Mutational analysis of a minibinder against a Streptomyces CopY family repressor

The target was a CopY family transcriptional repressor from Streptomyces. Its site comprised a helical surface and neighboring strands with their connecting loop, and presented a mixture of aromatic, aliphatic, polar and positively charged side chains. The binder was a helical minibinder of 73 residues. All structures and outcomes were computed, and the judgments of interface quality have no experimental support.

Target sequence: MNGELGELEHAVMTRIWRWNRPVTVREVLNDLKKERSIAYTTVLTVMGNVHSKGWLRRSLDGRAFRYSPVSTRAVYSATLMNEAWSRSDSPAAALVALFDMMSAEQREAFHDTQRIIKAPGSASEDLPQHEVEVTADRG

Starting binder sequence: SRPKELLRAAMEKVARAVRAGSPEYEEKFDNLLELAFVASGGNPEVVQAITKYSSPTEENVRKAKAIVEKVLQ

The two are predicted to dock like this:
Amino acid sequence: MNGELGELEHAVMTRIWRWNRPVTVREVLNDLKKERSIAYTTVLTVMGNVHSKGWLRRSLDGRAFRYSPVSTRAVYSATLMNEAWSRSDSPAAALVALFDMMSAEQREAFHDTQRIIKAPGSASEDLPQHEVEVTADRG
Amino acid sequence: SRPKELLRAAMEKVARAVRAGSPEYEEKFDNLLELAFVASGGNPEVVQAITKYSSPTEENVRKAKAIVEKVLQ
Repeated sequence: MNGELGELEHAVMTRIWRWNRPVTVREVLNDLKKERSIAYTTVLTVMGNVHSKGWLRRSLDGRAFRYSPVSTRAVYSATLMNEAWSRSDSPAAALVALFDMMSAEQREAFHDTQRIIKAPGSASEDLPQHEVEVTADRG
Repeated sequence: SRPKELLRAAMEKVARAVRAGSPEYEEKFDNLLELAFVASGGNPEVVQAITKYSSPTEENVRKAKAIVEKVLQ
């Protein structure tokens, strides 16, 4: 893992994951300014840090750099979870403890995921979101 | 390199914007910062140094240009 995101980095990435398209620093800045006082240089540096951590890719499109997420928010979260789990000396005990921490809504989502994974045998592509077709469409 | 070519052009656009008193100065200066950051390999000290000279004066253009020239080498 190339590093956990800090508070402002999360705020930036929440927007980028939501938009799910290449964006400029200015686009992110303009949206953040709706909620906070923040300078262009701050957003530039934060997005540069997220890129260095491996969670953004950067490409030059004409006169400006555009940033896009390397992965979905779900994959980012799964990466952190897997790293924590992989360091456990008792994976079963870690999962029991995690389950005890879950809300009823989280436990229901977990249960639904198990049904999806088991049912078609190769169902990871068919998670219950529209994103299977959207992911294929958005490259 | 392409980022360095764009950095040179961005510096000239800032200089012209200052001379013209352009209302687009702030946008052009922001573009300069981004290109300098990327062309320097993501060096935040470059951004911090150039930002000191963000006011639209000919003296600040000269100082910012000196920093940009170091990034271009």

In the starting model, binder helix 2 supplied most of the interface. Its Asp30 formed a salt bridge with target Arg26 and, along with Leu33, lay against target Tyr40. Binder Glu34, Leu35, Phe37 and Val38 covered a patch formed by target Leu44, Gly48, Arg58 and Phe65. In helix 3, binder Val47 and Thr51 met target Thr41, while Leu6 in helix 1 reached target Leu60. Each mutant was made from the running best, initially the starting design, and compared with it. All mutations were in the binder.

The F37E mutant, altered in helix 2, scored below the starting design. Binder Phe37 had rested against target Leu44 and Gly48, whereas the mutant could not be placed reliably on the target. Glycine leaves room on a helix surface for a broad side chain, so a charged glutamate was probably a poor substitute for the ring covering this nonpolar spot. Phe37 was retained.

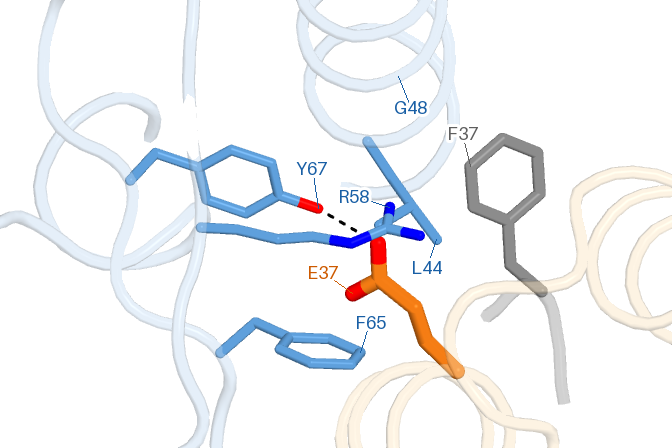
The F37E mutation near target Leu44, Gly48 and Phe65, with the old side chain in gray, the new one in orange and target residues in blue. Here and below, any dashes link polar atoms that lie close in one sampled model; only those that persist from model to model count as bonds in the text.

With L35H, also in helix 2, predicted affinity increased greatly. Leucine had contacted target Phe65, and histidine kept that contact while also reaching target Leu60. The imidazole ring offers both a flat face for packing and nitrogens for hydrogen bonding, a combination that may suit this area, where hydrophobic strand residues adjoin a loop. The mutant became the running best.

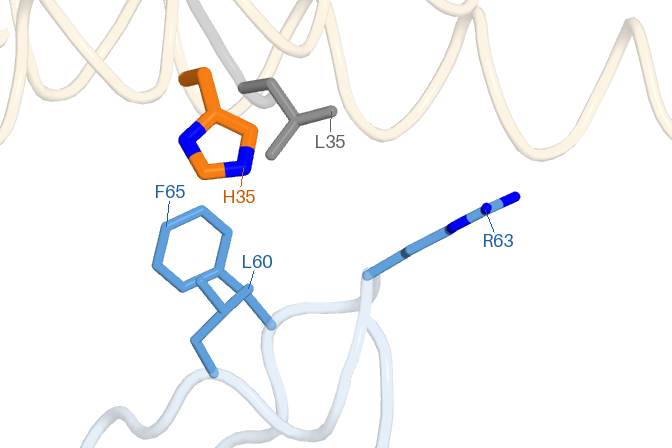
The L35H mutation, shown with target Leu60, Arg63 and Phe65.

At the same position, H35W weakened the modelled interaction. Tryptophan contacted target Leu60 and Phe65 just as histidine had, but nearby binder Asn31 lost its hydrogen bond to the backbone of target Arg63. The larger ring thus found no new partner and may have disturbed the fit against the loop. His35 was kept.

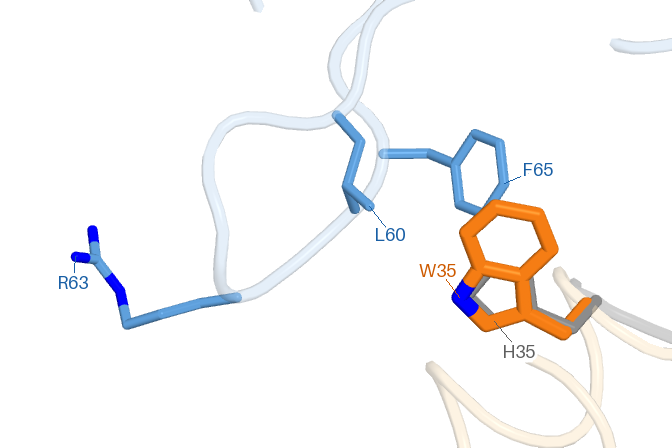
The H35W mutation beside target Leu60, Arg63 and Phe65.

The P44S mutation in helix 3 left predicted affinity about the same. Proline and serine each only grazed target Thr45, which suggested that the proline ring contributed little at this edge of the interface that another small residue could not. The mutation was not carried forward.

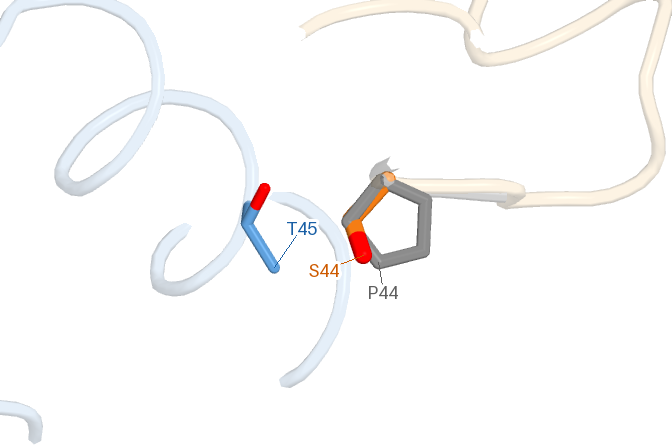
The P44S mutation and target Thr45.

The calculation disfavored D30T in helix 2. Threonine preserved the contact with target Tyr40, but the salt bridge from aspartate to target Arg26 gave way to a hydrogen bond. A neutral hydroxyl was apparently a poorer partner than a carboxylate for the positively charged arginine, and Asp30 stayed.

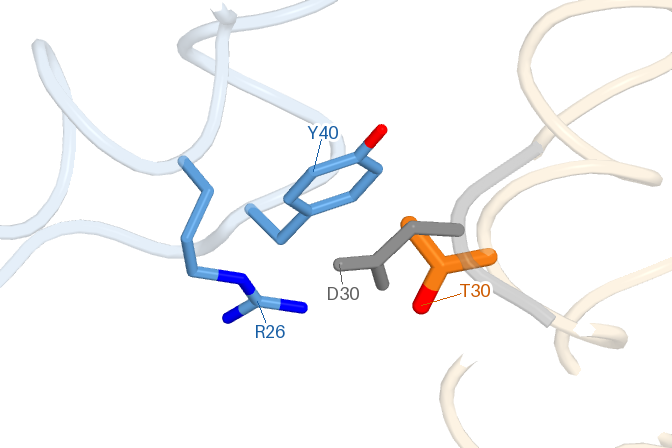
The D30T mutation with target Arg26 and Tyr40.

One helical turn along, the E34Y mutant scored far below the running best. In that design, binder Glu34 lay against target Leu44 and Phe65 and formed hydrogen bonds to target Tyr40 and the backbone of Phe65. With tyrosine, no dependable binding arrangement emerged. The rigid ring probably could not fit where the slender glutamate had placed its hydrogen bond acceptors.

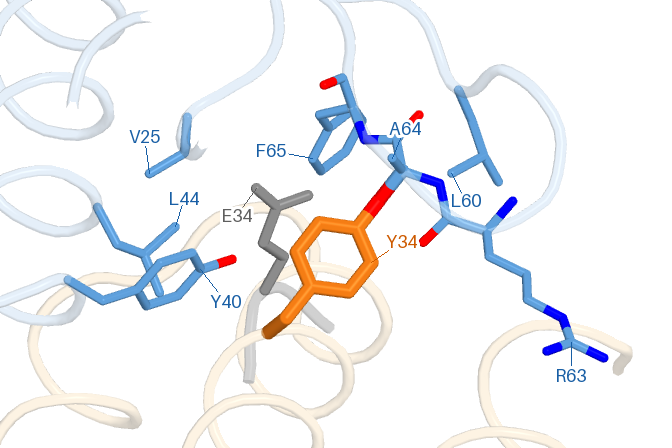
The E34Y mutation among target residues including Val25, Tyr40, Leu44 and Phe65.

When E34W was introduced, predicted affinity decreased sharply. The position of this mutant on the target was uncertain, so no contacts could be assigned to the tryptophan. An indole is bulky and cannot accept hydrogen bonds as a carboxylate does, which plausibly left it unable to replace glutamate at target Tyr40 and the Phe65 backbone. Glu34 was retained.

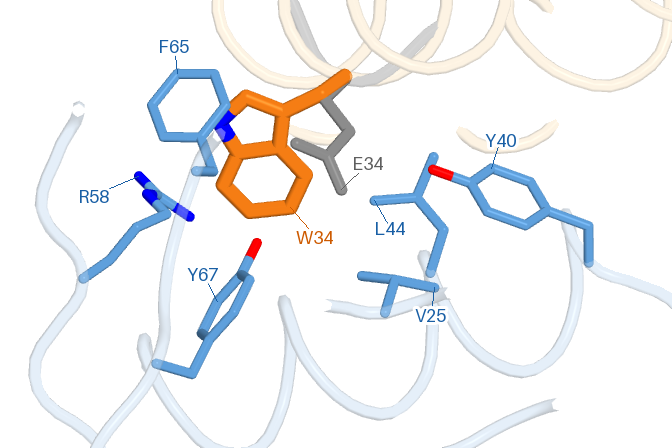
The E34W mutant laid onto the pose of the earlier design, with target Tyr40, Leu44, Phe65 and their neighbors.

The D30F mutation made the modelled interaction weaker. Phenylalanine lay against both target Arg26 and Tyr40, but could not form the salt bridge that aspartate had made. Although aromatic rings can stack with arginine and tyrosine, such packing did not appear to make up for the missing charge pair, and the mutant was set aside.

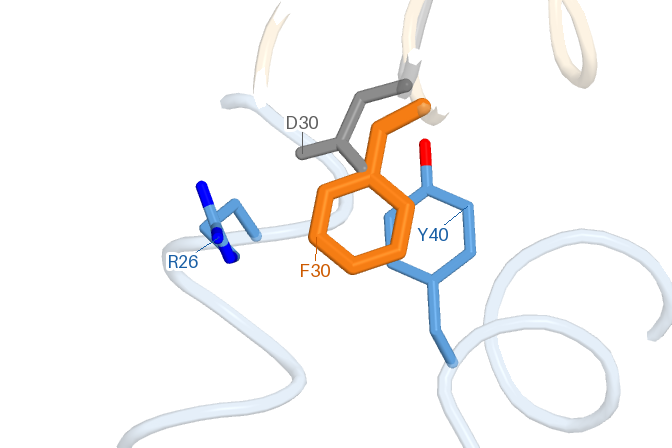
The D30F mutation next to target Arg26 and Tyr40.

The E34I mutant was strongly disfavored by the calculation. It yielded no trustworthy model of the complex, whereas glutamate had both packed and hydrogen bonded around target Tyr40, Leu44 and Phe65. Because isoleucine is much smaller than tyrosine or tryptophan, excess size alone was an unlikely explanation for the results at position 34. All three mutations removed the carboxylate, pointing to its hydrogen bonds as the important feature.

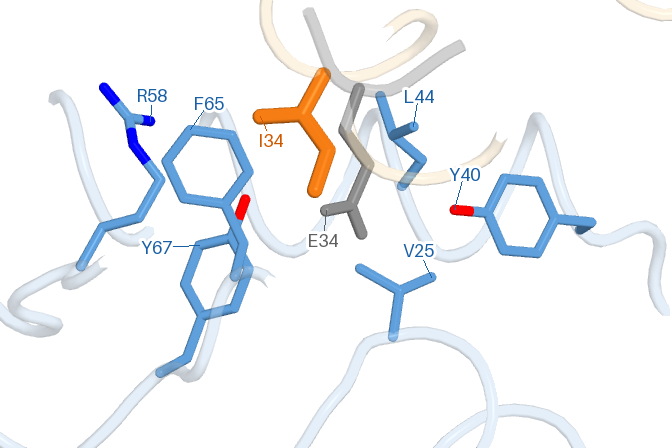
The E34I mutation with surrounding target residues, including Tyr40, Leu44 and Phe65.

With P44I in helix 3, the modelled interaction became much weaker. Proline had skimmed target Thr45, and isoleucine made only marginal contact with Thr41 and Thr45. Elsewhere, binder Glu34 lost contact with target Leu44, binder Phe37 with target Thr45, and binder Val47 with target Thr41. Binder Glu26 and Asn31 gained contacts with target Arg26 and Ala64, respectively. Since serine had been tolerated, the larger, branched isoleucine may have eased the binder away from the target helix, although its own light contacts did not explain so large an effect. Pro44 was kept.

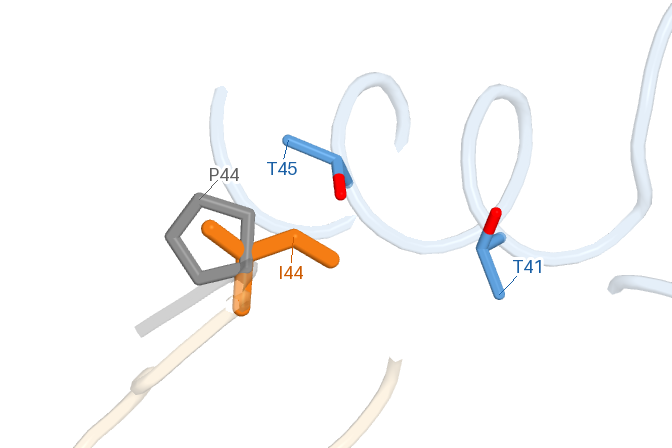
The P44I mutation, shown with target Thr41 and Thr45.

Predicted affinity decreased steeply with D30P. Proline made no persistent contact with the target, giving up the interactions of aspartate with Arg26 and Tyr40, and the binder shifted position. Binder Asn31 lost its hydrogen bond to the target Arg63 backbone, and binder Lys28 no longer sat near the like charge of that arginine. Proline lacks the amide hydrogen needed within a helix, so distortion of helix 2 probably compounded the loss of the salt bridge.

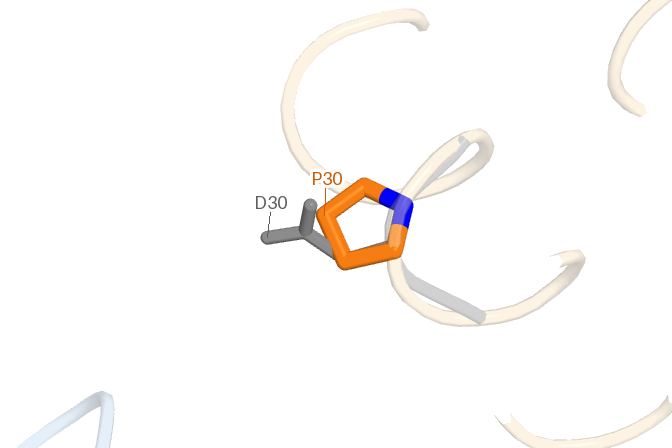
The D30P mutation with the old binder laid onto the new pose and no target residue close enough to be drawn.

The D30N mutant scored below the running best. Asparagine remained against target Tyr40 and hydrogen bonded to it through its own backbone, but the salt bridge to target Arg26 was gone. Binder Lys28 was also no longer close to target Arg63, though any relief of repulsion was insufficient to compensate. As asparagine nearly matches aspartate in shape, this was the clearest indication that position 30 benefited from negative charge. The running best still carried L35H alone.

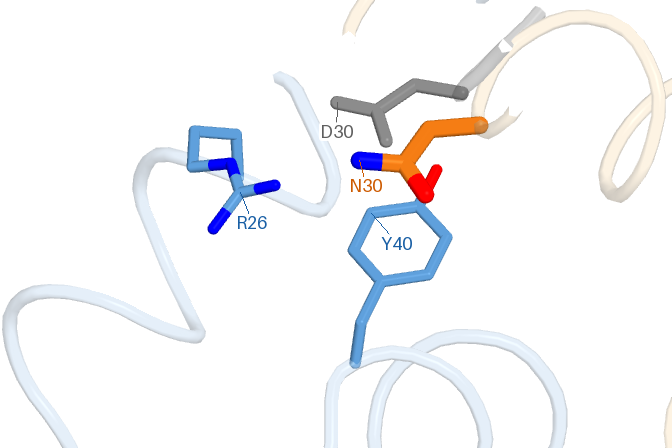
The D30N mutation beside target Arg26 and Tyr40.

The charge reversal E26K in helix 2 was neither favored nor disfavored by the calculation. Glutamate had only brushed target Arg26, and lysine had no lasting target contact. The hydrogen bond to the target Arg63 backbone passed from binder Asn31 to His35, which lost contact with target Leu60, and binder Glu34 gained a hydrogen bond to target Tyr67. Position 26 seemed too peripheral for its charge to matter much, and Glu26 remained.

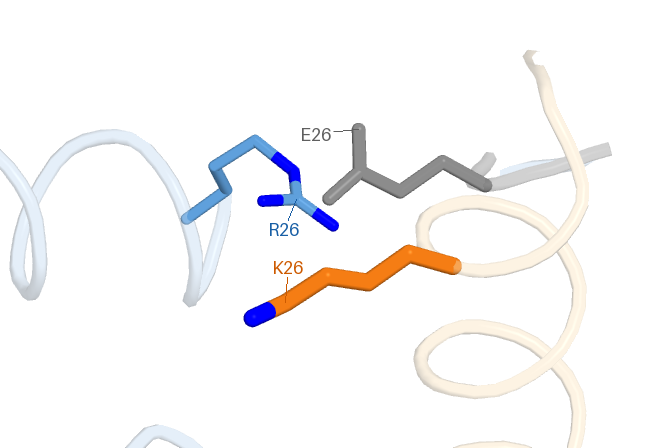
The E26K mutation and target Arg26.

In helix 1, the A9E mutant scored about level with the running best. Neither alanine nor glutamate engaged the target consistently in these models, so the added charge presumably had no partner. The mutation was not adopted.

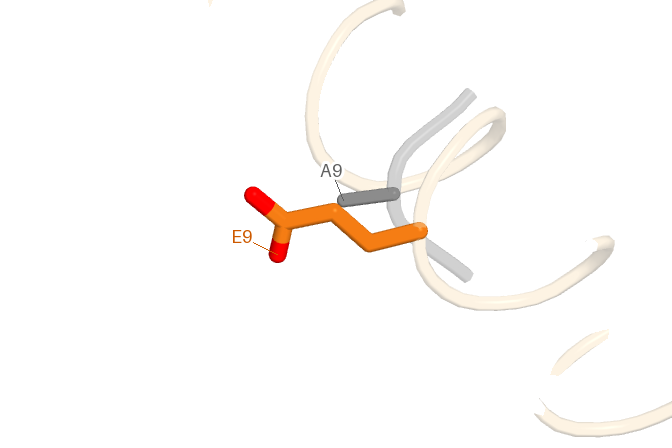
The A9E mutation, with no target residue near enough to be shown.

A turn further along helix 1, K13D increased predicted affinity. Lysine had lain against target Arg63, bringing positive charges together, whereas aspartate formed a salt bridge with it. New contacts joined binder Ala10 to target Arg63, binder Asn31 to target Ala64, and binder Glu34 to target Val25. Binder Lys28 was no longer near Arg63, while Asn31 lost its hydrogen bond to that residue's backbone and binder His35 lost contact with target Leu60. Turning a repulsion into an attraction was the likeliest source of the gain. The mutant, carrying both L35H and K13D, became the running best.

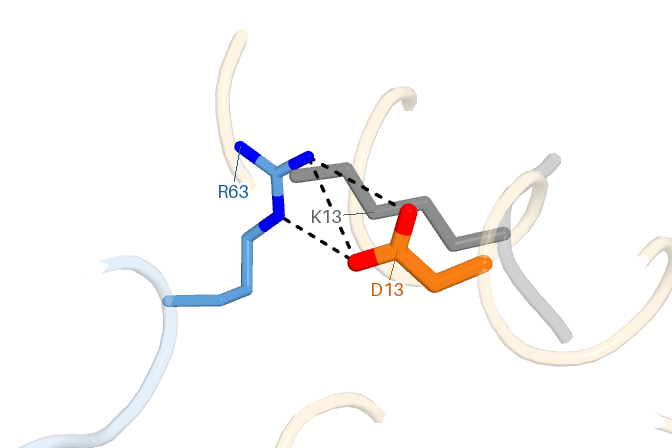
The K13D mutation next to target Arg63.

On this background, H35F was disfavored by the calculation. In the running best, His35 contacted target Arg63 and Phe65 and hydrogen bonded to the Arg63 backbone. Phenylalanine touched both residues and target Leu60, but lacked the hydrogen bond. Binder Ala10 and Asn31 also lost their contacts with target Arg63, and Asn31 its contact with target Ala64. Together with the leucine and tryptophan results, this suggested that a compact, polar ring suited the loop better than a more hydrophobic side chain. His35 was retained.

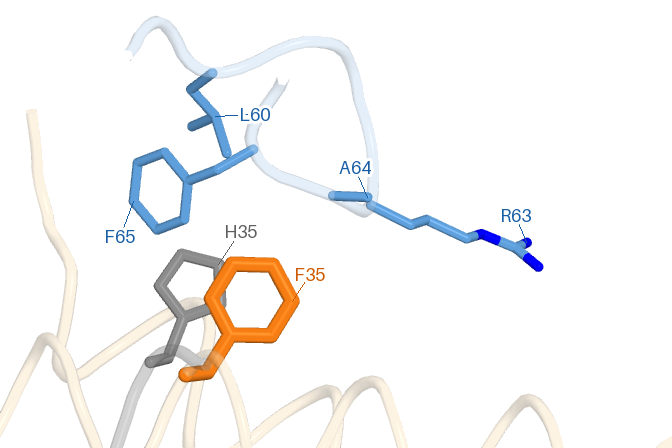
The H35F mutation with target Leu60, Arg63, Ala64 and Phe65.

The E26Q mutation left the strength of the modelled interaction essentially unchanged. Binder Glu26 now formed a salt bridge with target Arg26, and glutamine kept the contact without the charge pairing. This bridge appeared dispensable, perhaps because binder Asp30 already paired with the same arginine. The running best was not replaced.

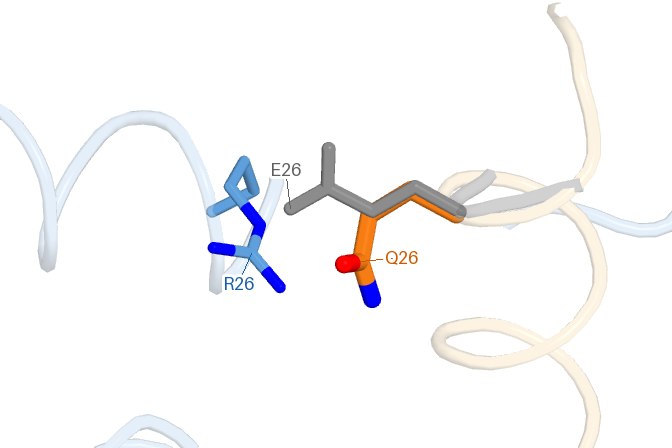
The E26Q mutation, shown with target Arg26.

With D13E, predicted affinity held roughly steady. Glutamate preserved the salt bridge that aspartate had made with target Arg63 and also lay against that residue. The sign of the charge therefore seemed to matter more than side chain length at position 13, and Asp13 was kept.

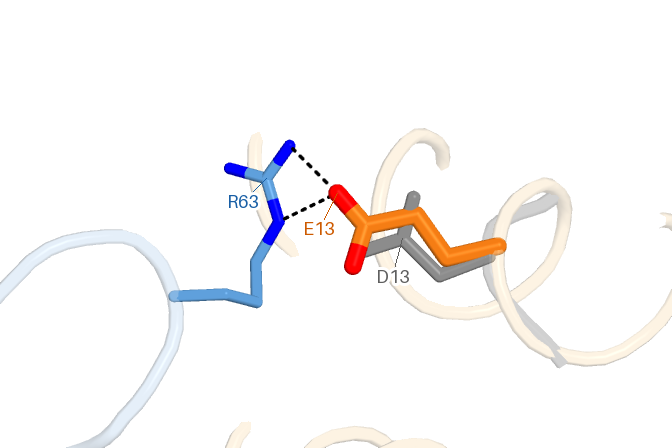
The D13E mutation beside target Arg63.

The best design overall carried L35H and K13D. It scored far above the starting design, and its interface was predicted with confidence.

Final binder sequence: SRPKELLRAAMEDVARAVRAGSPEYEEKFDNLLEHAFVASGGNPEVVQAITKYSSPTEENVRKAKAIVEKVLQ

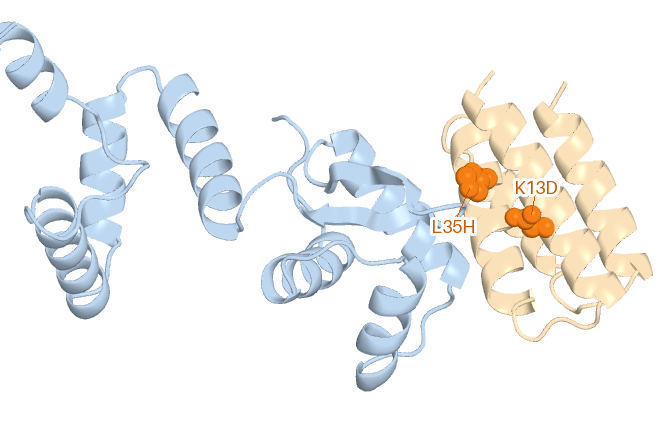
The whole final complex, with the target in pale blue, the binder in pale orange and the side chains changed by K13D and L35H as orange spheres.

The predictions favored a binder whose helix 2 carried the interface with a specific mix of polar and nonpolar side chains. They preferred Asp30 for its salt bridge to target Arg26, Glu34 for hydrogen bonding to target Tyr40 amid Val25, Leu44 and Phe65, and Phe37 for covering target Leu44 and Gly48. At position 35 they preferred histidine, resting on target Phe65 and able to hydrogen bond to the Arg63 backbone. In helix 1, either aspartate or glutamate at position 13 complemented target Arg63. Binder Leu33 and Val38 added contacts with target Tyr40 and Phe65, respectively, and binder Val47, Gln48 and Thr51 met target Thr41, but these positions were not varied.

The mutations tried at binder positions 9 and 26 made little predicted difference, and position 44 accepted serine as readily as proline. The calculation disfavored lysine at 13, neutral residues at 30, the hydrophobic alternatives to histidine at 35, and glutamate at 37. The mutations it penalized most heavily placed aromatic or branched hydrophobic residues at 34, proline at 30 or isoleucine at 44.